# Designing a minibinder for an aminoglycoside phosphotransferase domain

The target is an aminoglycoside phosphotransferase domain-containing protein from Actinomycetes.

Target sequence: MRRVAHTHELEVDGRLVRKRYTSWSRDEHRREWSVLQRVHRHCPGLGPEPISADLLADPPVVTMTVIDGEPLAGVLSPQETKCLAVAITTLWSVSQAGPPALDAWRDDLGYAQKLVRSPWPDADGDVAAAREAALQWWRGPDPVLLRQPPTLTVLGHGDPNLSNYLWDGRRVRIVDFEDAGISDPAAELARLAEHLSARSLDVDSFCARFEVDPIRLRAARRVWAMFWLWLFRPGGPAESRNPPGTANAQARRLLELLSEP

Starting binder sequence: MARLSRSERARVERIRADLQKAASEMVDAGRISEEDGDRLYDLLKYLADAILYIGSLDGLEDALDELIEMVFGDDAPDEFREAAEAVLEE

Predicted starting complex, target first:
Amino acid sequence: MRRVAHTHELEVDGRLVRKRYTSWSRDEHRREWSVLQRVHRHCPGLGPEPISADLLADPPVVTMTVIDGEPLAGVLSPQETKCLAVAITTLWSVSQAGPPALDAWRDDLGYAQKLVRSPWPDADGDVAAAREAALQWWRGPDPVLLRQPPTLTVLGHGDPNLSNYLWDGRRVRIVDFEDAGISDPAAELARLAEHLSARSLDVDSFCARFEVDPIRLRAARRVWAMFWLWLFRPGGPAESRNPPGTANAQARRLLELLSEP
Amino acid sequence: MARLSRSERARVERIRADLQKAASEMVDAGRISEEDGDRLYDLLKYLADAILYIGSLDGLEDALDELIEMVFGDDAPDEFREAAEAVLEE
């Protein structure tokens, strides 16, 4: 029996994975079990097959099948890129209807605003300029747009890490549904596009494969670029010394996004 | 490229998971609101991702202090600070 380090404790035993939840007060265990069943029912083979659950145990346990393949990472081939887009749009097609209810959509604006408004005493150059541009952005139309519910919702994965997408040479499958819920497709793409794991993607070409409002997508990407700049900023929680220039590169990424119409 | 070792990555994931569990327990006990628990959950997830990507544990204690201040302001529970200190000592 092999234990794999992860957000929760995973024990792989042959063709089965037992997931033991380290935290579950937000119903992570019930949500994942429900979403696994829903995904398996509507789109068999997209994710792990649900086998059993002990949702009342302490800690709770969910048992599911192992998904073959390797986590996507780095520069993706054209086939990997296409199959990733197919996997995501397949997840988005899963019915949102019926019990148990999925978590409702929510926006991230107030949270991002708090981060950008917090003091950044060591910021200078491009980082300071990007922060100032972000503060000005809240006076424009994008925050108003993003507060409105999306015109169409999807079943979203909720965790933008590219490593949740496993490639077996033929298709991409999806794991780790503990954060899944009703979501804004623009926000789902923006989270992935701005996530560190996906920085080797040709993001504009990848996102163009989806039918998503490009204005809403741009606005959502700006929000997520602000989250990452806050983390990378001088004196910040994730200040980088490798790759060199990470904070400046993030600042330029945000400034470029903000300069688009 | 400076990356965290496998054991350092496992430590980052363990720290995130233990602190998310502590936050969840405080929500269950009514010591922090469900909204504050949700904020901590998200911030811990993204902080861990950033640390794993850029490969530095430097400033982790200060990062946790900033997260606590962002969520709670002046009213942070002593129990959460103690959990953070305990995990950092491992």

All structures and binding outcomes here are computed predictions, not measurements.

## Design 1: R39L and D42F

Problem: The template, meaning the best design so far, is initially the starting binder. In its second helix, R39 rests against target Y111 and D42 forms a salt bridge with target R106. What do R39L and D42F do?

Solution: The design is predicted to bind better and becomes the template. L39 meets target Y111 and K114, and F42 lies against W105 and R106. Elsewhere, binder D36 and K45 gain salt bridges to target K114 and D159, respectively. Covering this partly aromatic surface with nonpolar groups probably outweighs the lost charge pair, though neither mutation can be credited alone.

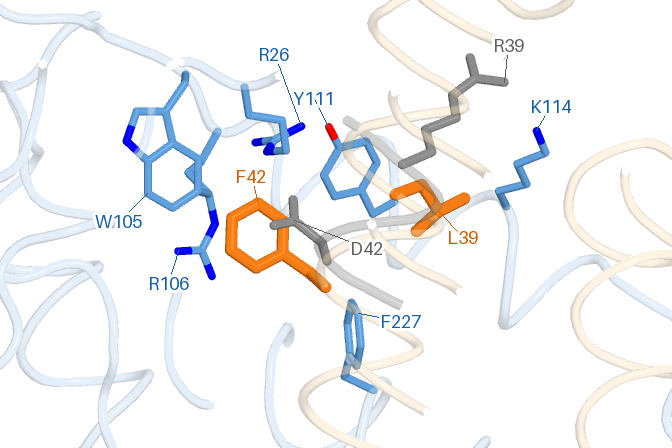
R39L and D42F near target R106, Y111 and K114, with old side chains gray, new ones orange and target residues blue. Throughout, dashed lines are the polar contacts of just the one model drawn; the text follows the consensus of the predictions, so the two can differ.

## Design 2: R16W, F42Y and Y53Q

Problem: Binder R16, in the first helix, hydrogen-bonds to target T7. In the second, F42 contacts target W105 and R106, and Y53 contacts L196 and S197. How do R16W, F42Y and Y53Q fare?

Solution: Predicted binding is about the same, so the template stays. W16 only grazes T7, Y42 meets R106 and Y111, and Q53 hydrogen-bonds to the S197 backbone. Small gains and losses may cancel.

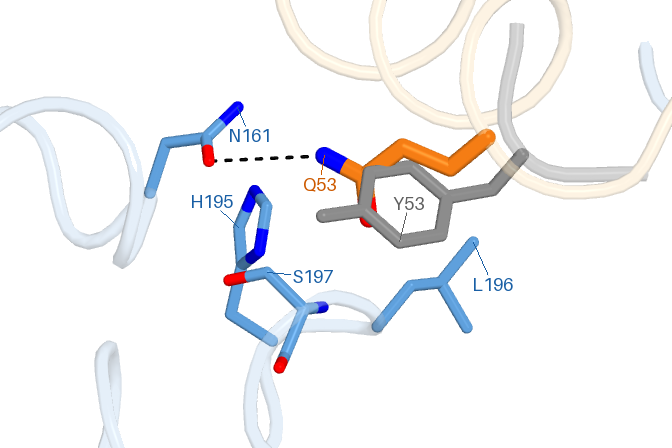
Y53Q beside target H195, L196 and S197.

## Design 3: R14A, R16K and D58H

Problem: Binder R14 brushes target E9 and T22, R16 hydrogen-bonds to T7, and the binder's loop residue D58 skims target R241. What follows from R14A, R16K and D58H?

Solution: The design performs much like the template in silico and is not kept. A14 has no lasting contact, K16 preserves the bond to T7, and H58 lightly touches S240 and R241. The likely explanation is that two contacts were marginal and the third mutation is conservative.

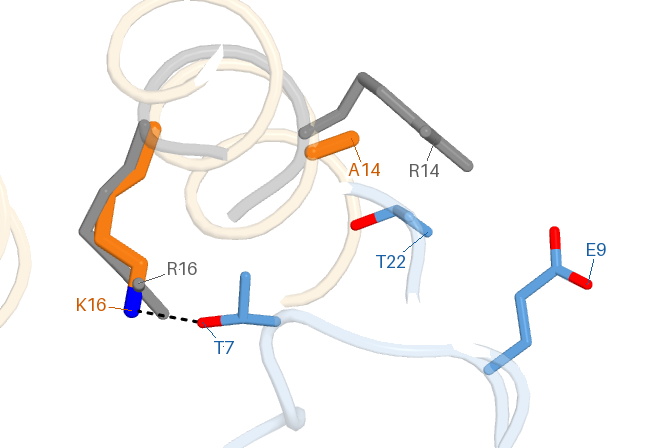
R16K and R14A with target T7, E9 and T22.

## Design 4: D49A and A50L

Problem: In the binder's second helix, D49 hydrogen-bonds to target H195, while A50 sits loosely near L196, W228, F232 and A238. What is the effect of D49A with A50L?

Solution: The modelled interaction gets weaker, and both mutations are dropped. L50 presses against L196, F232 and A238, but A49 cannot bond to H195, and binder L47 loses target P237 and A238. The missing hydrogen bond, crowding by leucine, or both could be responsible.

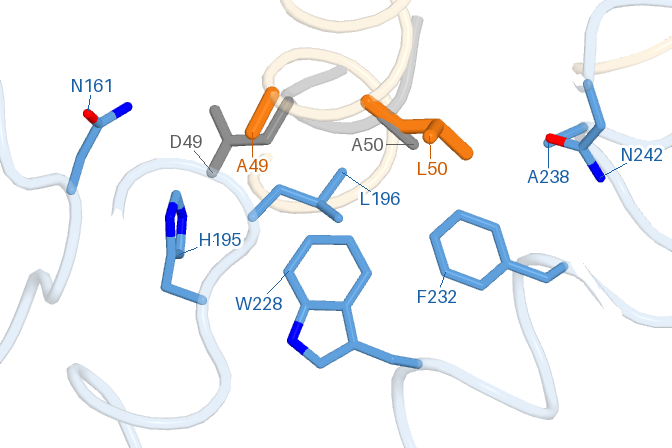
A50L and D49A among target H195, L196, W228, F232 and A238.

## Design 5: R16Y

Problem: Binder R16 touches and hydrogen-bonds to target T7. What happens with R16Y alone?

Solution: Predicted binding hardly moves, and the template stands. Y16 gives up the hydrogen bond and lies against target H6 and T7. With tryptophan and lysine also appearing in neutral designs, position 16 seems permissive.

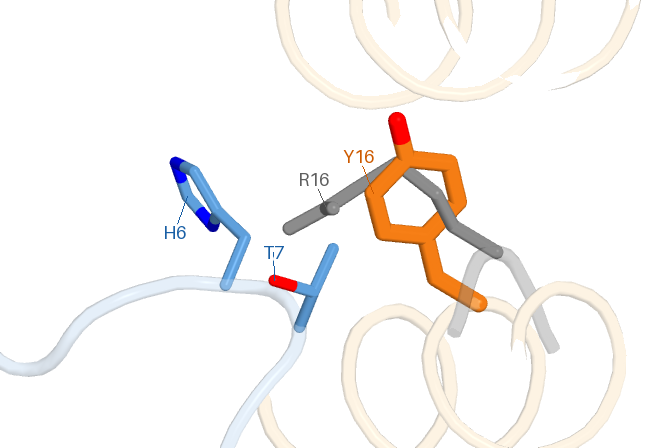
R16Y next to target H6 and T7.

## Design 6: Y46L

Problem: Binder Y46, midway along the second helix, hydrogen-bonds to target R106 and contacts P160, H195, W224, F227 and W228. How does Y46L compare?

Solution: It is predicted to bind far better and becomes the template. L46 nestles against target F227, W228 and L231. Binder F42 shifts away from target R106 and gains W224 and F227, and the D58 backbone bonds to target R241. The smaller leucine probably suits this hydrophobic pocket and leaves room for F42, even though it touches fewer residues itself.

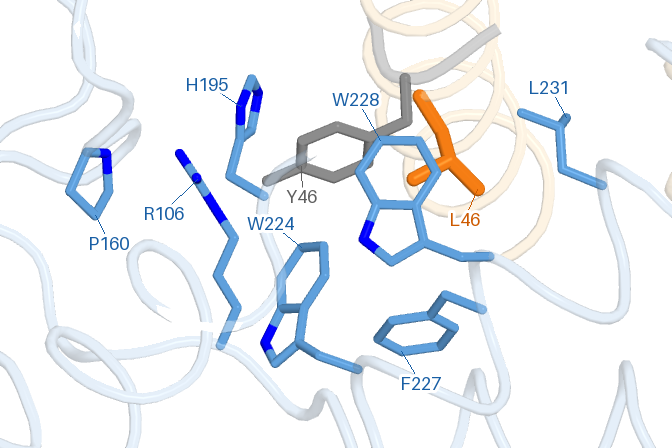
Y46L with target R106, W224, F227, W228 and L231.

## Design 7: K21R

Problem: Binder K21, in the first helix, makes glancing contact with target T22, S23 and W24. What does K21R do?

Solution: The modelled interaction is essentially unchanged, so lysine stays. R21 hydrogen-bonds to the T22 backbone, while binder E13 loses target T7. A bond at this edge of the interface may be worth little, since water competes for it.

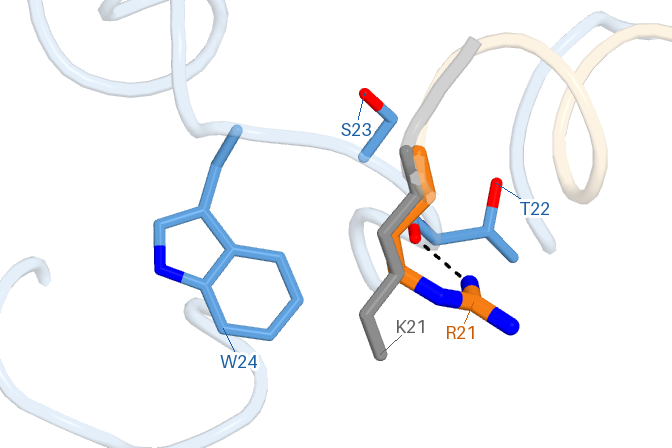
K21R beside target T22, S23 and W24.

## Design 8: L46F

Problem: Binder L46 sits against target F227, W228 and L231. What is the outcome of L46F?

Solution: The mutation is predicted to impair binding and is discarded. F46 keeps those neighbours and adds W224, but binder K45 loses its salt bridge to target D159, and binder I54 and L67 lose target P243 and P237, respectively. Both tyrosine and phenylalanine trail leucine here, suggesting that a rigid ring keeps the binder from seating well.

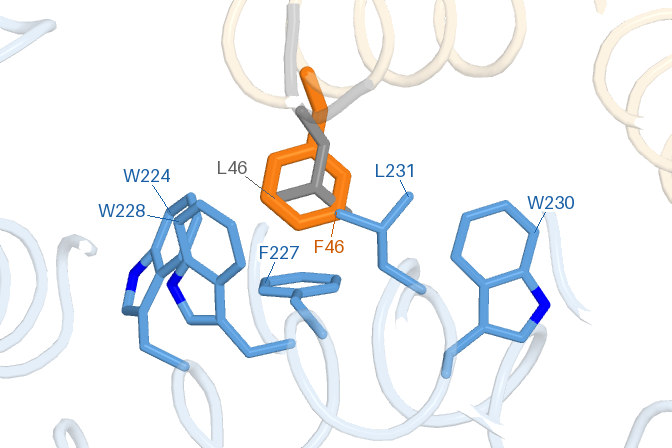
L46F among target W224, F227, W228 and L231.

## Design 9: E13D

Problem: Binder E13, in the first helix, leans on target T7. How does E13D fare?

Solution: Predicted binding stays level, and the template is retained. D13 still touches T7 and carries the same charge, so the shorter side chain probably alters little.

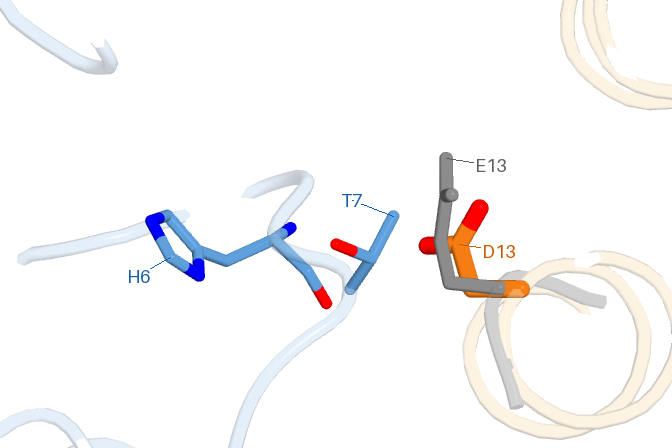
E13D near target H6 and T7.

## Design 10: L47F and M70F

Problem: Binder L47 contacts target L231, and M70, in the third helix, contacts target L115, S118 and W230. What do L47F and M70F do together?

Solution: The design roughly matches the template in silico and is set aside. F47 touches P237 instead of L231, and F70 keeps methionine's partners. Binder L46 trades target L231 for W224. Hydrophobic contact seems to be redistributed without net gain.

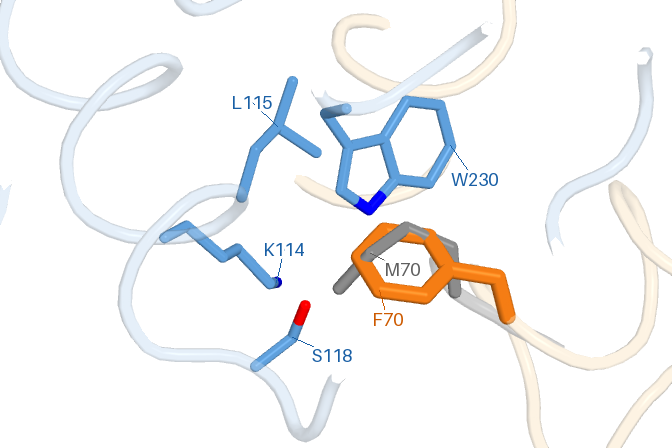
M70F with target K114, L115, S118 and W230.

## Design 11: L67F

Problem: Binder L67, in the third helix, lies against target W230 and P237. What follows from L67F?

Solution: The design is predicted to bind worse, so leucine stays. F67 keeps P237 but loses W230, and binder A63 and E66 both lose P237. The ring may be too bulky, nudging the helix away from that target loop.

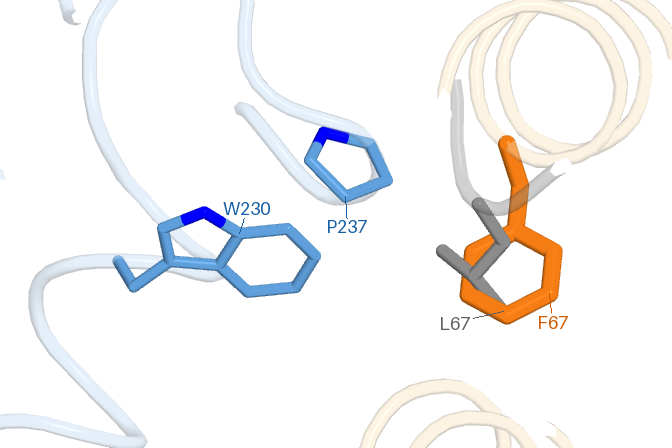
L67F beside target W230 and P237.

## Design 12: Q20Y and S56A

Problem: Binder Q20, in the first helix, grazes target S23, and the binder's loop residue S56 grazes target R241. What is the effect of Q20Y with S56A?

Solution: The pair underperforms in silico and is not carried forward. Y20 and A56 make the same faint contacts as before. Binder E13 loses target T7, while binder L47 gains target P237 and E66 pairs with target R233. These shifts do not explain the decline.

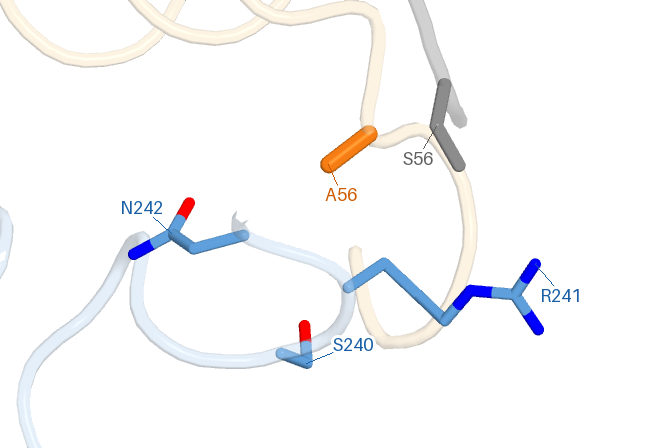
S56A near target S240, R241 and N242.

## Design 13: A17E, L43F and K45L

Problem: Binder A17 lightly touches target T7, T22 and S23. L43 contacts target L115 and W230, and K45 forms salt bridges with target D159 and D179. How do A17E, L43F and K45L fare?

Solution: The modelled interaction gets much weaker, and the template stays. E17 touches T7 and bonds to the target H8 backbone, and F43 adds F227, but L45 merely brushes D159. The backbone bonds from binder D58 and G59 to target R241 also disappear. Leaving the target's aspartates without their positive partner is a plausible cause, though K45L is not tested alone.

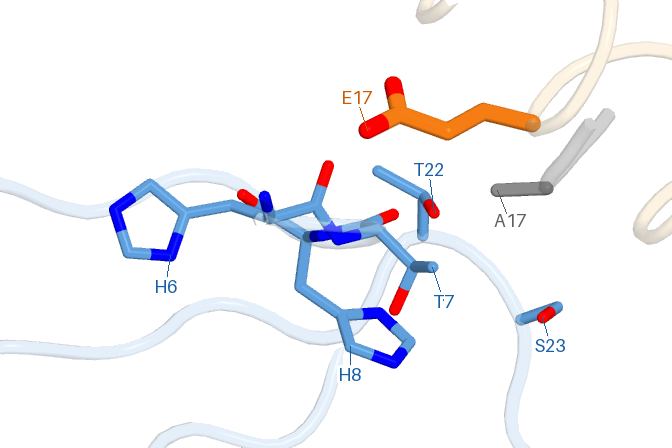
A17E with target T7, H8, T22 and S23.

## Design 14: L47F, A63G and M70F

Problem: Binder L47 contacts target L231. In the third helix, A63 touches target P237, and M70 touches L115, S118 and W230. What happens when L47F, A63G and M70F are combined?

Solution: The combination is predicted to improve binding and becomes the template. F47 meets P237, G63 almost lets go of it, and F70 retains methionine's partners. Design 10 differs only by lacking A63G, so glycine makes the difference in this background. Removing the methyl group may give F47 room against P237, although the contacts alone do not show this.

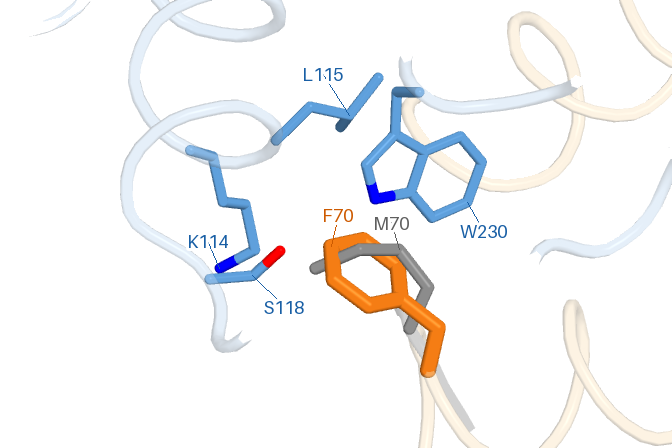
M70F among target K114, L115, S118 and W230.

## Design 15: K21R

Problem: In the current template, binder K21 skims target T22 and S23. What does K21R do in this setting?

Solution: Predicted binding is about the same, and the mutation is not kept. R21 bonds to the T22 backbone and lies against target S23 and W24. As in design 7, added contact at this edge seems to count for little.

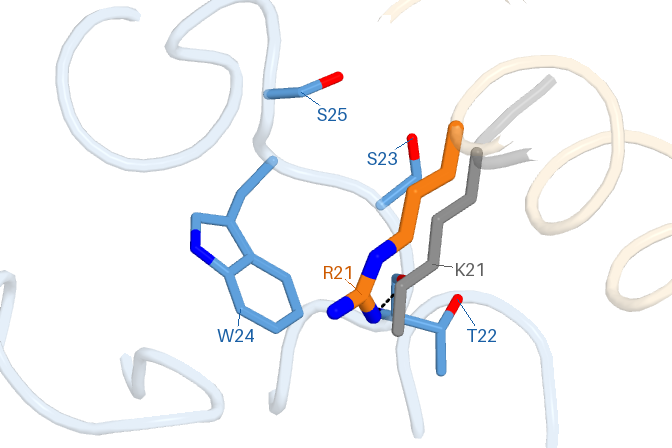
K21R near target T22, S23, W24 and S25.

## Design 16: D62R and I68E

Problem: Binder D62 and I68, both in the third helix, have no persistent contact with the target. How do D62R and I68E fare?

Solution: The design outperforms the template in silico and replaces it. R62 hydrogen-bonds to the backbone of target G236, while E68 stays off the interface. Arginine's reach may help secure this target loop, but an indirect contribution from I68E cannot be excluded.

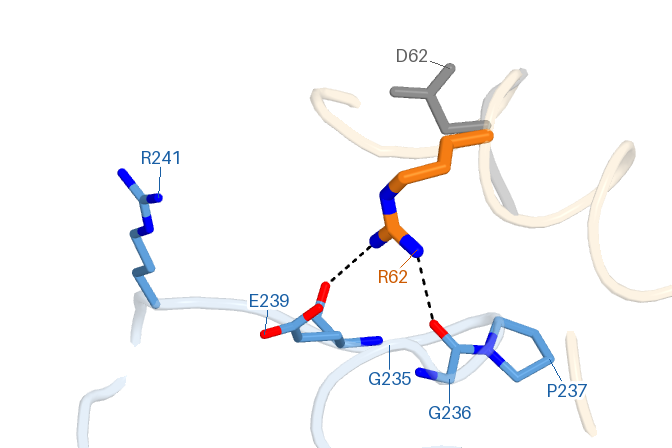
D62R beside target G235, G236 and P237.

## The resulting binder

Design 16 is the best overall, carrying R39L, D42F, Y46L, L47F, D62R, A63G, I68E and M70F. It is predicted to bind far better than the starting binder, and its interface is modelled with confidence.

Final sequence: MARLSRSERARVERIRADLQKAASEMVDAGRISEEDGDLLYFLLKLFADAILYIGSLDGLERGLDELEEFVFGDDAPDEFREAAEAVLEE

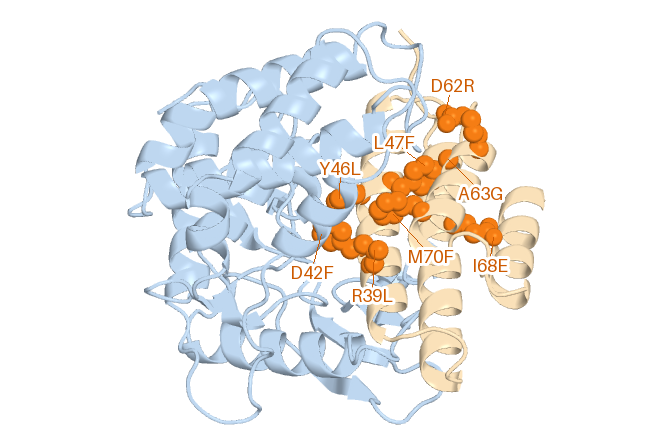
The final complex, with the target pale blue, the binder pale orange and side chains that differ from the start as orange spheres.

## What this target wants from a binder

The predictions favor a hydrophobic second helix fitted to the target's aromatic surface. Binder L39 and F42 cover target Y111, L43 meets L115 and W230, and L46 sits among W224, F227, W228 and L231. Leucine at 46 gives the clearest predicted gain. Further along, binder A50, Y53 and I54 gather around target F232.

Around this core, the predictions favor keeping polar partners: binder K45 for target D159, D49 for H195, and D38 for R26 and R106, although none is mutated alone. Near the target's G236–P237 loop, they favor binder L67, G63 together with F47 and F70, and R62, introduced alongside E68. First-helix positions 13, 16 and 21 appear tolerant but offer no predicted gain.

The predictions argue against aromatic rings at binder position 46, phenylalanine at 67, and the combinations D49A with A50L, Q20Y with S56A, and A17E with L43F and K45L. Overall, they favor side chains of the right size over those that simply touch more of the target.